The target is a putative quinol monooxygenase from Vibrio.

Target sequence: MSKVILQGHILVPDNDLEAVTQALVVHKELTLEEPGCIVFRVSQSSLQPNRFEVYEEFTSREAFEAHQQRVKTSE

Starting nanobody, numbered sequentially along the chain: QVQLVESGGGLVQPRGSLRLSCAASGFTSKIDTVSWYRQAPGKEREMVSTINYIRDKTNYSDSVKGRFTISRDNAKNTVYLHMNSLKPEDTAVYYCNAQYLLLDPWGQGTQVTVSS

Co-folded model of the target and the binder:
């Protein structure tokens, strides 16, 4: 099975910043508990508080797709 | 304010062993994960090993699995990377990283050189 690596960022409007910040902490905890999650790093930029950097590794594409489904259904 | 400091790097012969330490200070809440990454000259930084503090779940890259072991000593706020059967390909600067709240602190790195 091929490992999946994703890297990117999220830009969050000022009005949503507090809510998204709280949600990301919970989201990271839940993601780290997923069996196929190897790495899940999320951090808020100190220079641009609206910008969050994200880096993820999953054991397979199937594990990544399961992760996406969990995120979608918990909205 | 939060700080990670790596130590234990050095020059070692092939098939040798080293133990790297990542000492954590200034952390007032639980750390989520601690990971070791490495970067050889001209290459991208790559994950070597990670430990998840919730269940002490560990992961290793395929290139080090069976040779490296990650562990932690909660009393000392320190994570170790036990490296055995070292190869010249393991030559790199080794960095530790933590996931802590929405912070992504990194250490300054420690050089490991495996001479042929």
């Amino acid at each position: 099975m091929s490992k999946v690596i994703l890297q990117g960022h999220i830009l969050v409007p000022d009005n949503d910043l507090e809510a998204v910040t709280q949600a990301l902490v919970v989201h990271k905890e839940l993601t780290l508990e997923e069996p196929g999650c190897i790495v899940f790093r999320v951090s808020q930029s100190s220079l641009q508080p609206n910008r969050f950097e994200v880096y993820e590794e999953f054991t397979s594409r199937e594990a990544f797709e399961a992760h996406q489904q969990r995120v979608k259904t918990s909205e | 304010q939060v700080q990670l400091v790596e130590s234990g790097g050095g020059l070692v012969q092939p098939r040798g062993s080293l133990r790297l330490s990542c000492a954590a200070s200034g952390f007032t809440s639980k750390i989520d994960t601690v990971s070791w990454y490495r970067q050889a000259p001209g290459k991208e930084r790559e994950m070597v090993s990670t430990i998840n503090y919730i269940r002490d779940k560990t992961n290793y890259s395929d290139s080090v699995k069976g040779r490296f072991t990650i562990s932690r000593d909660n009393a000392k706020n320190t994570v170790y990377l036990h490296m055995n059967s070292l190869k010249p390909e393991d030559t790199a600067v080794y960095y530790c990283n933590a996931q802590y709240l929405l912070l992504d602190p990194w250490g300054q790195g420690t050089q490991v050189t495996v001479s042929s």

Every structure and binding outcome here is a computed prediction, not a measurement.

Can Asp32Thr, Ile54Val and Leu103Arg together be regarded as beneficial for engaging the target? No, they are predicted to be detrimental. In CDR1, Asp32 forms a salt bridge with the target's Lys28 that neutral threonine cannot keep, a plausible cost. Val54 still meets the target's Glu33, and position 103 stays peripheral. The starting design remains the reference, the best so far.

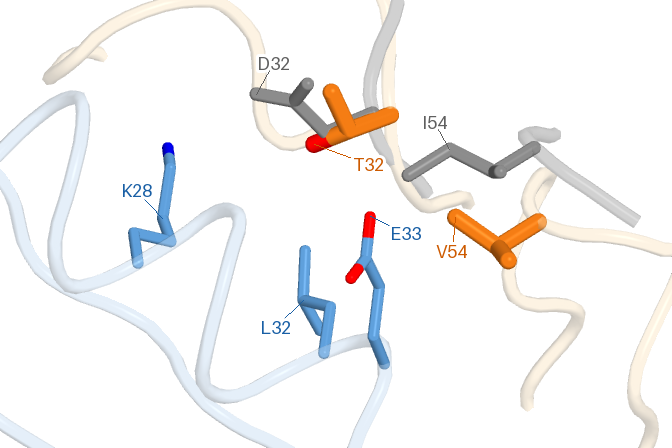
Asp32Thr and Ile54Val beside target Lys28, Leu32 and Glu33, with old side chains gray, new ones orange and target residues blue. Dashes in these pictures mark polar contacts in a single prediction; the text follows the consensus of the predictions, so the two can differ.

Does Asn97Trp give better predicted affinity than the reference? No, far poorer. Asn97 in CDR3 only grazes the target's Arg41, and with tryptophan the model cannot place the binder reliably. The large ring may not fit there.

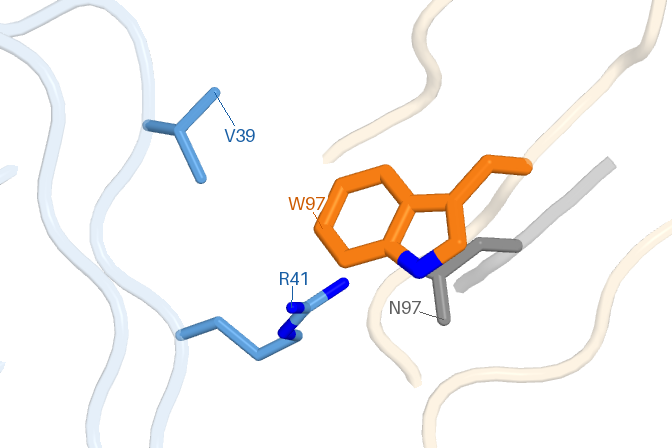
Asn97Trp near target Val39 and Arg41.

Is the candidate with Tyr53Phe, Leu101Phe and Leu102Val a better binder? Yes, it is predicted to be, and it becomes the reference. In CDR3, Val102 trades the target's Val25 for Phe52 while keeping its backbone pairing with the target's Gln44; a compact side chain may suit this largely nonpolar patch. Phe101 retains the backbone hydrogen bond to the target's Lys28, and position 53 makes no lasting contact either way. No single substitution can take the credit.

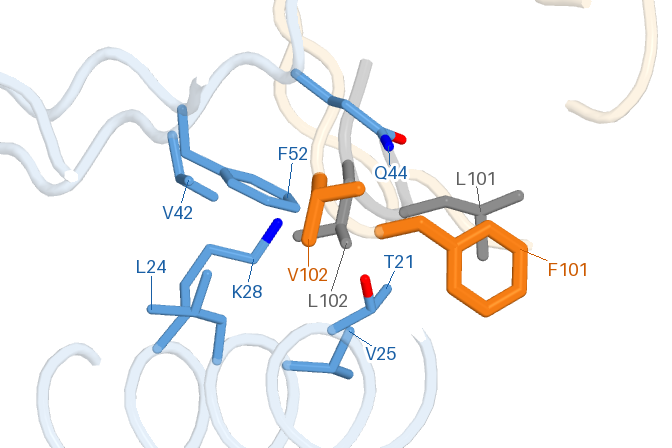
Leu102Val and Leu101Phe among target Thr21, Leu24, Val25, Lys28, Val42, Gln44 and Phe52.

Does Asp32Thr alone enhance binding? No, it reduces predicted binding. Threonine gives up the salt bridge to the target's Lys28 and only skims that helix, while the binder's Gln99 loses its hydrogen bond to the same lysine. This suggests that aspartate's charge matters here.

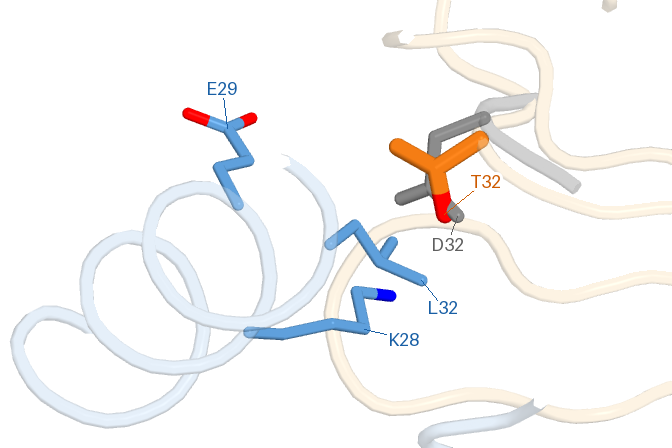
Asp32Thr beside target Lys28, Glu29 and Leu32.

Does Tyr100Lys leave affinity intact? No, predicted affinity drops sharply, and no dependable complex emerges. Tyr100 only brushes the target's Lys28, so lost contacts explain little. The ring may support the shape of CDR3, or the new positive charge may be unwelcome near that lysine.

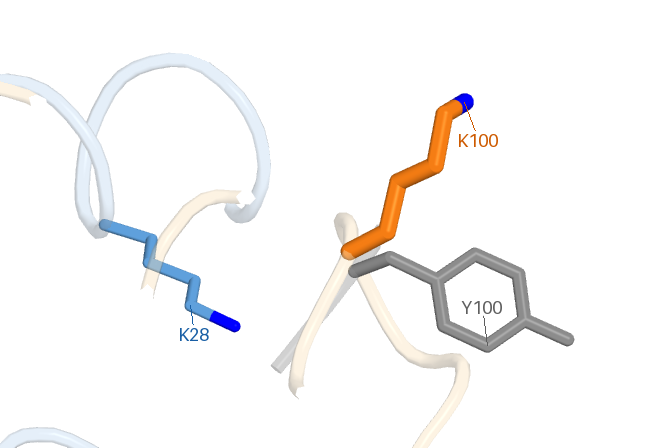
Tyr100Lys near target Lys28.

True or false: Asp32Thr, Asn59Phe and Phe101Met make a weaker binder. True, in the prediction. Phe59 in CDR2 extends from the target's Ile38 to its Cys37 and Thr59, and Met101 reaches the target's Val25. The added contact may not make up for losing Asp32's salt bridge again.

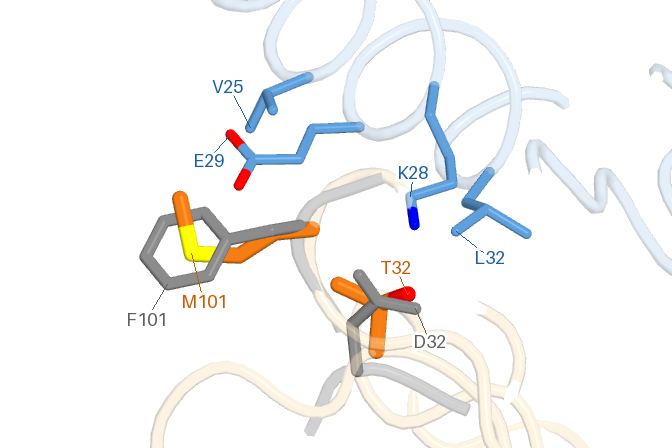
Phe101Met and Asp32Thr with target Val25, Lys28, Glu29 and Leu32.

Can Lys57Gly, Asn97Lys and Phe101Arg be considered helpful? No, they are computed to be harmful. Glycine removes a CDR2 hydrogen bond to the backbone of the target's Pro35, and Lys97 puts a positive charge beside the target's Arg41. Either could hurt, although Arg101 keeps its backbone bond to the target's Lys28.

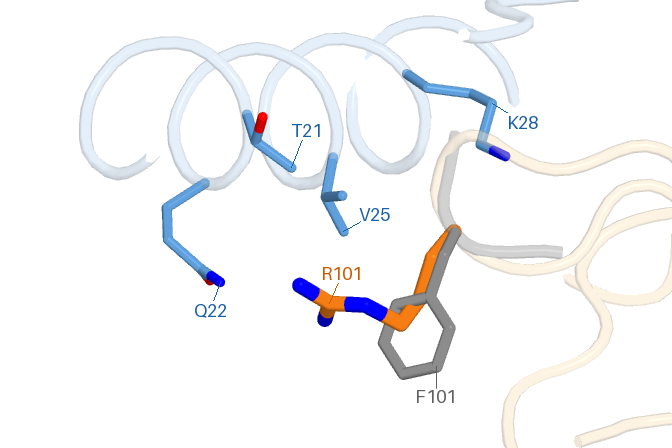
Phe101Arg with target Thr21, Gln22, Val25 and Lys28.

Does Leu103Phe improve on the reference's affinity? Yes, predicted affinity is better, and the substitution is kept. The contacts offer no clear reason: Leu103 pairs its backbone with the target's Val42, whereas Phe103 only skirts it. Elsewhere, the binder's Arg55 settles against the target's Leu32 and Pro35, so the benefit may be indirect.

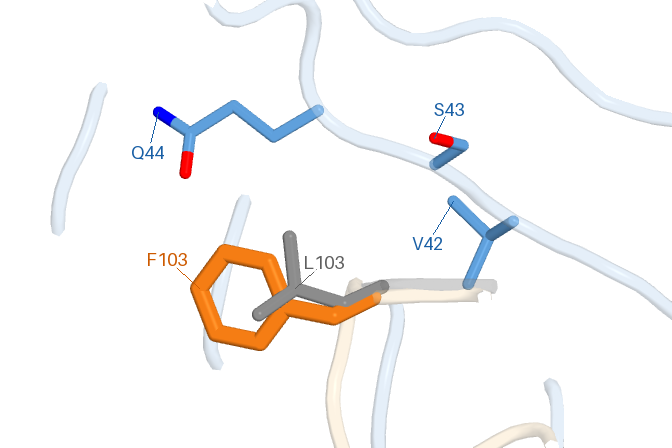
Leu103Phe beside target Val42, Ser43 and Gln44.

Is the version with Ile54Val, Asn59Leu and Tyr100Leu the better binder? No, it is predicted to be much poorer, with no trustworthy placement. In the reference, Ile54 lies against the target's Glu29, Leu32 and Glu33, and Asn59 against its Ile38. The cause cannot be isolated, but Tyr100 is gone again, this time with no added charge, which fits a supporting role for its ring.

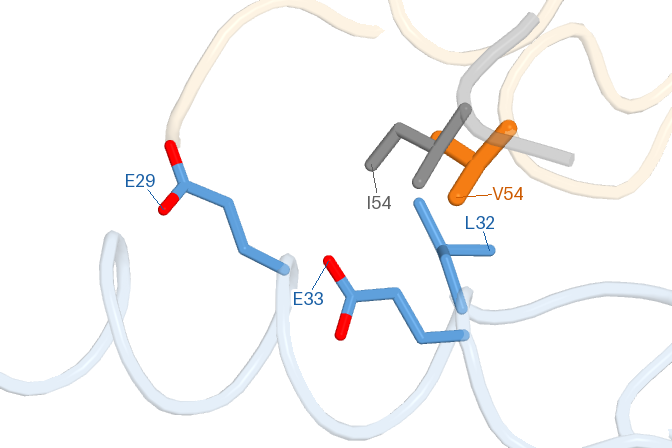
Ile54Val beside target Glu29, Leu32 and Glu33.

Do Asp32Glu, Arg55Glu and Asp104Glu strengthen binding? No, predicted binding falls steeply, and the model finds no convincing arrangement. The two aspartates form salt bridges with the target's Lys28 and Arg41, and longer glutamates may misplace those charges. Glu55 also puts an acid where arginine lay against the target's acidic Glu33.

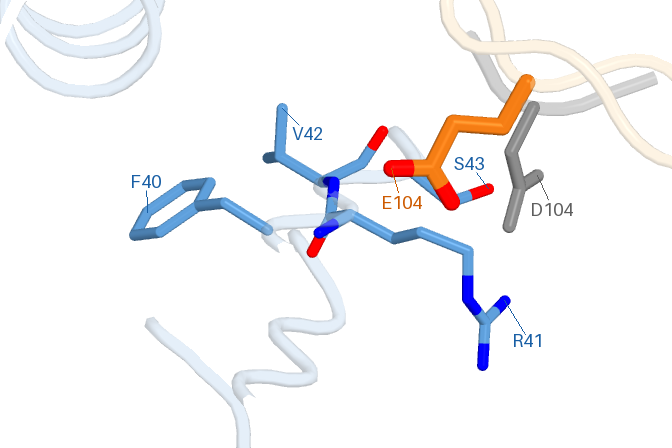
Asp104Glu, laid onto the earlier design's pose, with target Phe40, Arg41, Val42 and Ser43.

Does affinity survive Arg55Phe, Phe101Glu and Asp104Glu? No, modelled affinity drops. Phe55 loses arginine's hold on the target's Leu32, Glu33 and Pro35, while Glu101 keeps phenylalanine's contacts. Glu104 still touches the target's Ser43 but loses both the hydrogen bond to it and the salt bridge to the target's Arg41, suggesting that length matters as well as charge.

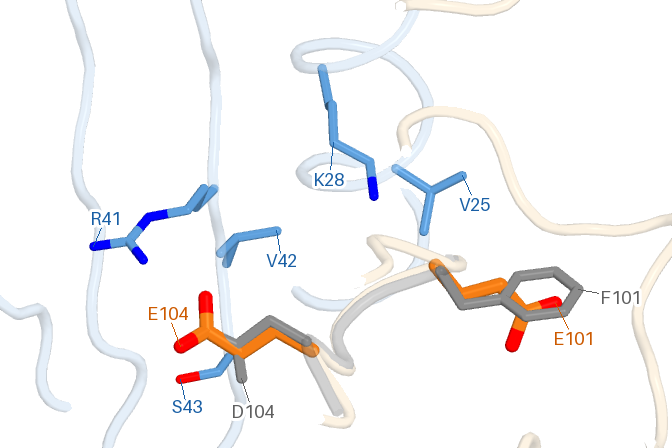
Asp104Glu and Phe101Glu with target Val25, Lys28, Arg41, Val42 and Ser43.

True or false: Asn59Met, Gln99Ile and Phe103Gln weaken binding. True, predicted binding is far weaker, and the binder's position becomes uncertain. Gln99 sits among the target's Lys28, Arg41 and Val42, hydrogen bonding to the valine's backbone, which an isoleucine side chain cannot do. That is one possible cause; the favorable Phe103 is lost too.

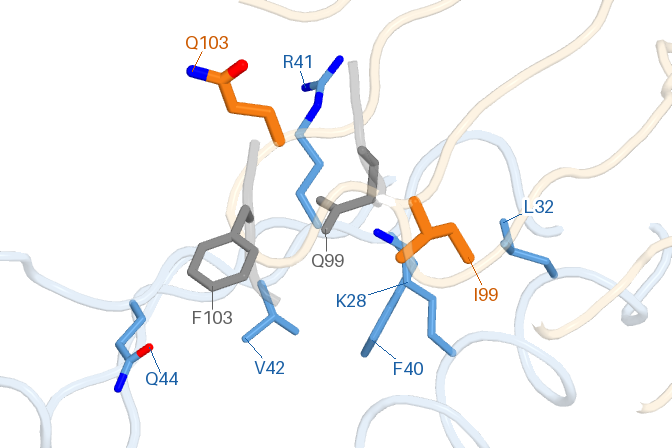
Gln99Ile and Phe103Gln with target Lys28, Leu32, Phe40, Arg41, Val42 and Gln44.

Are Thr50Val, Asn97Leu and Phe101Tyr beneficial for engagement? Yes, they are predicted to be, and all three enter the reference. Tyr101 adds contact with the target's Thr21 and a hydrogen bond to its Gln22, as suits a ring tipped with a hydroxyl. Leu97 rests against the target's Arg41, offering a nonpolar surface without a competing charge. Val50 in CDR2 keeps the target's Ile38 but lets go of Val39. Their separate contributions are unknown.

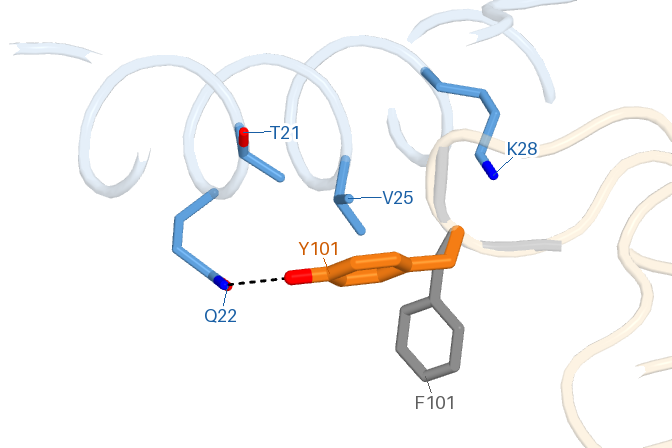
Phe101Tyr with target Thr21, Gln22, Val25 and Lys28.

Do Asp32Glu, Asn59Ser and Tyr101Trp give higher affinity than the reference? No, computed affinity is much lower, and no credible binding mode appears. Tryptophan lacks tyrosine's hydroxyl near the target's Gln22, glutamate lengthens the partner of the target's Lys28, and serine offers less surface to the target's Ile38. Any of these could contribute.

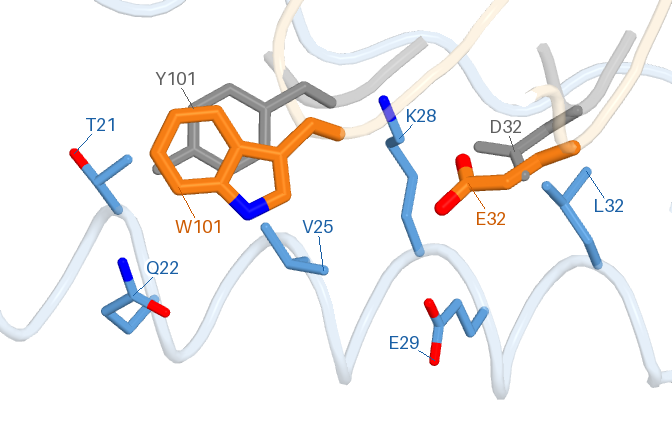
Tyr101Trp and Asp32Glu with target Thr21, Gln22, Val25, Lys28, Glu29 and Leu32.

Is the Asp104Gly candidate a better binder? No, it is predicted to be far poorer, and the model cannot settle on a complex. Glycine removes the side chain that pairs with the target's Arg41 and hydrogen bonds to its Ser43, and may loosen the loop. Asp104 thus looks like an anchor.

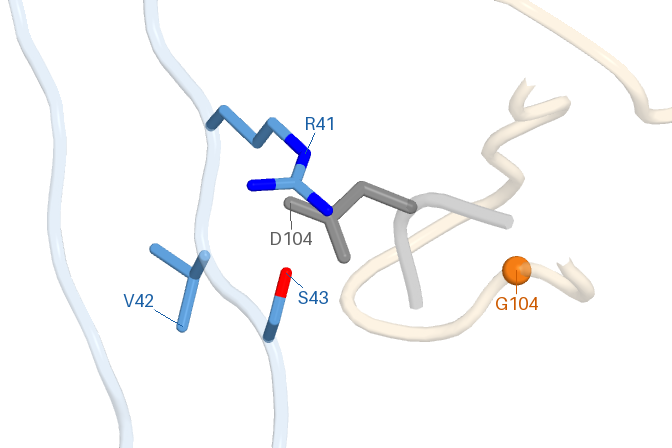
Asp104Gly beside target Arg41, Val42 and Ser43.

Does Val102Leu enhance binding? No, restoring leucine reduces predicted binding. It reaches the target's Leu24 and Val25 and keeps the backbone pairing with its Gln44, but the binder's Gln99 loses its close fit against the target's Val42. The larger side chain may nudge the loop aside, consistent with valine having helped earlier.

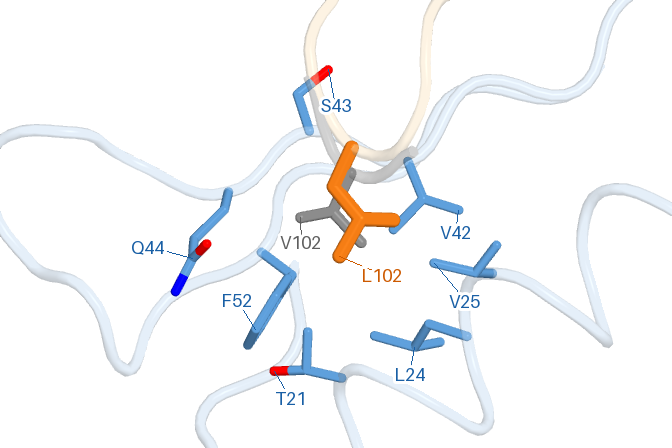
Val102Leu among target Thr21, Leu24, Val25, Val42, Ser43, Gln44 and Phe52.

Do Asp32Leu, Gln99Glu and Tyr100Asp leave affinity intact? No, predicted affinity plunges despite new polar contacts. Glu99 takes over the salt bridge to the target's Lys28 that Leu32 of the binder cannot make, and Asp100 bonds to that lysine through its backbone. However, Glu99 loses the target's Val42, and the binder's Val102 loses both Val42 and Phe52. CDR3 appears to slip away from the target's strands.

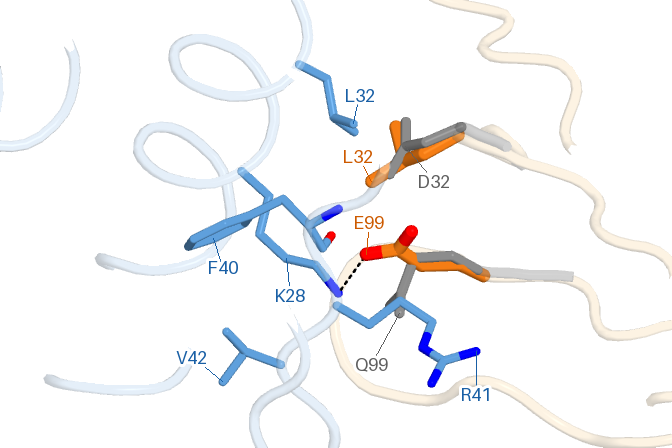
Gln99Glu and Asp32Leu with target Lys28, Leu32, Phe40, Arg41 and Val42.

True or false: Asp32Ile, Thr33Glu and Tyr101Met make the binder weaker. True, it is predicted to be much weaker. Ile32 touches the target's Lys28 without a salt bridge, and the binder's Glu33 loses threonine's snug contact with the target's Leu32. Met101 keeps only its backbone bond, giving up the target's Thr21, Gln22 and Val25. These losses probably add up.

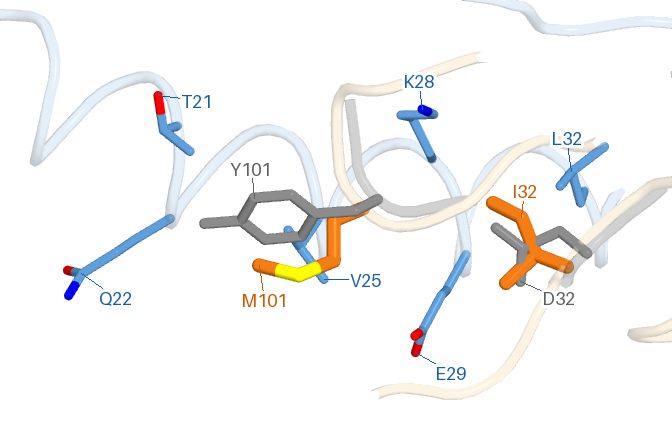
Tyr101Met and Asp32Ile with target Thr21, Gln22, Val25, Lys28, Glu29 and Leu32.

The best design overall carries Thr50Val, Tyr53Phe, Asn97Leu, Leu101Tyr, Leu102Val and Leu103Phe. It is predicted to bind far better than the start, with a confidently modelled interface.

Final sequence: QVQLVESGGGLVQPRGSLRLSCAASGFTSKIDTVSWYRQAPGKEREMVSVINFIRDKTNYSDSVKGRFTISRDNAKNTVYLHMNSLKPEDTAVYYCLAQYYVFDPWGQGTQVTVSS

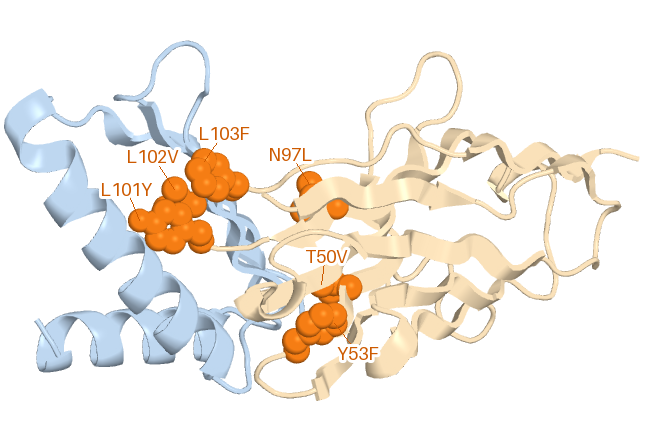
The final complex, with the target pale blue, the binder pale orange and side chains that differ from the start as orange spheres.

For this target, the predictions favor short acidic side chains at binder positions 32 and 104, facing the target's Lys28 and Arg41. They favor a CDR3 held against the target's strands, with Gln99 bonding to the backbone of Val42, compact Val102 pairing with Gln44, and Phe103 alongside. Tyr100 seems worth keeping despite its slight contact. On evidence from combined substitutions, they also favor tyrosine at 101 against the target's helix, a moderate nonpolar side chain at 97, and Ile54 and Arg55 around the target's Leu32 and Glu33.

The predictions argue against neutralizing or lengthening either aspartate, replacing Tyr100, enlarging Val102, or putting great bulk or positive charge at 97. Extra contacts are not enough in themselves: candidates that add them while disturbing the salt bridges or the fit against the target's Val42 tend to have poorer predicted binding.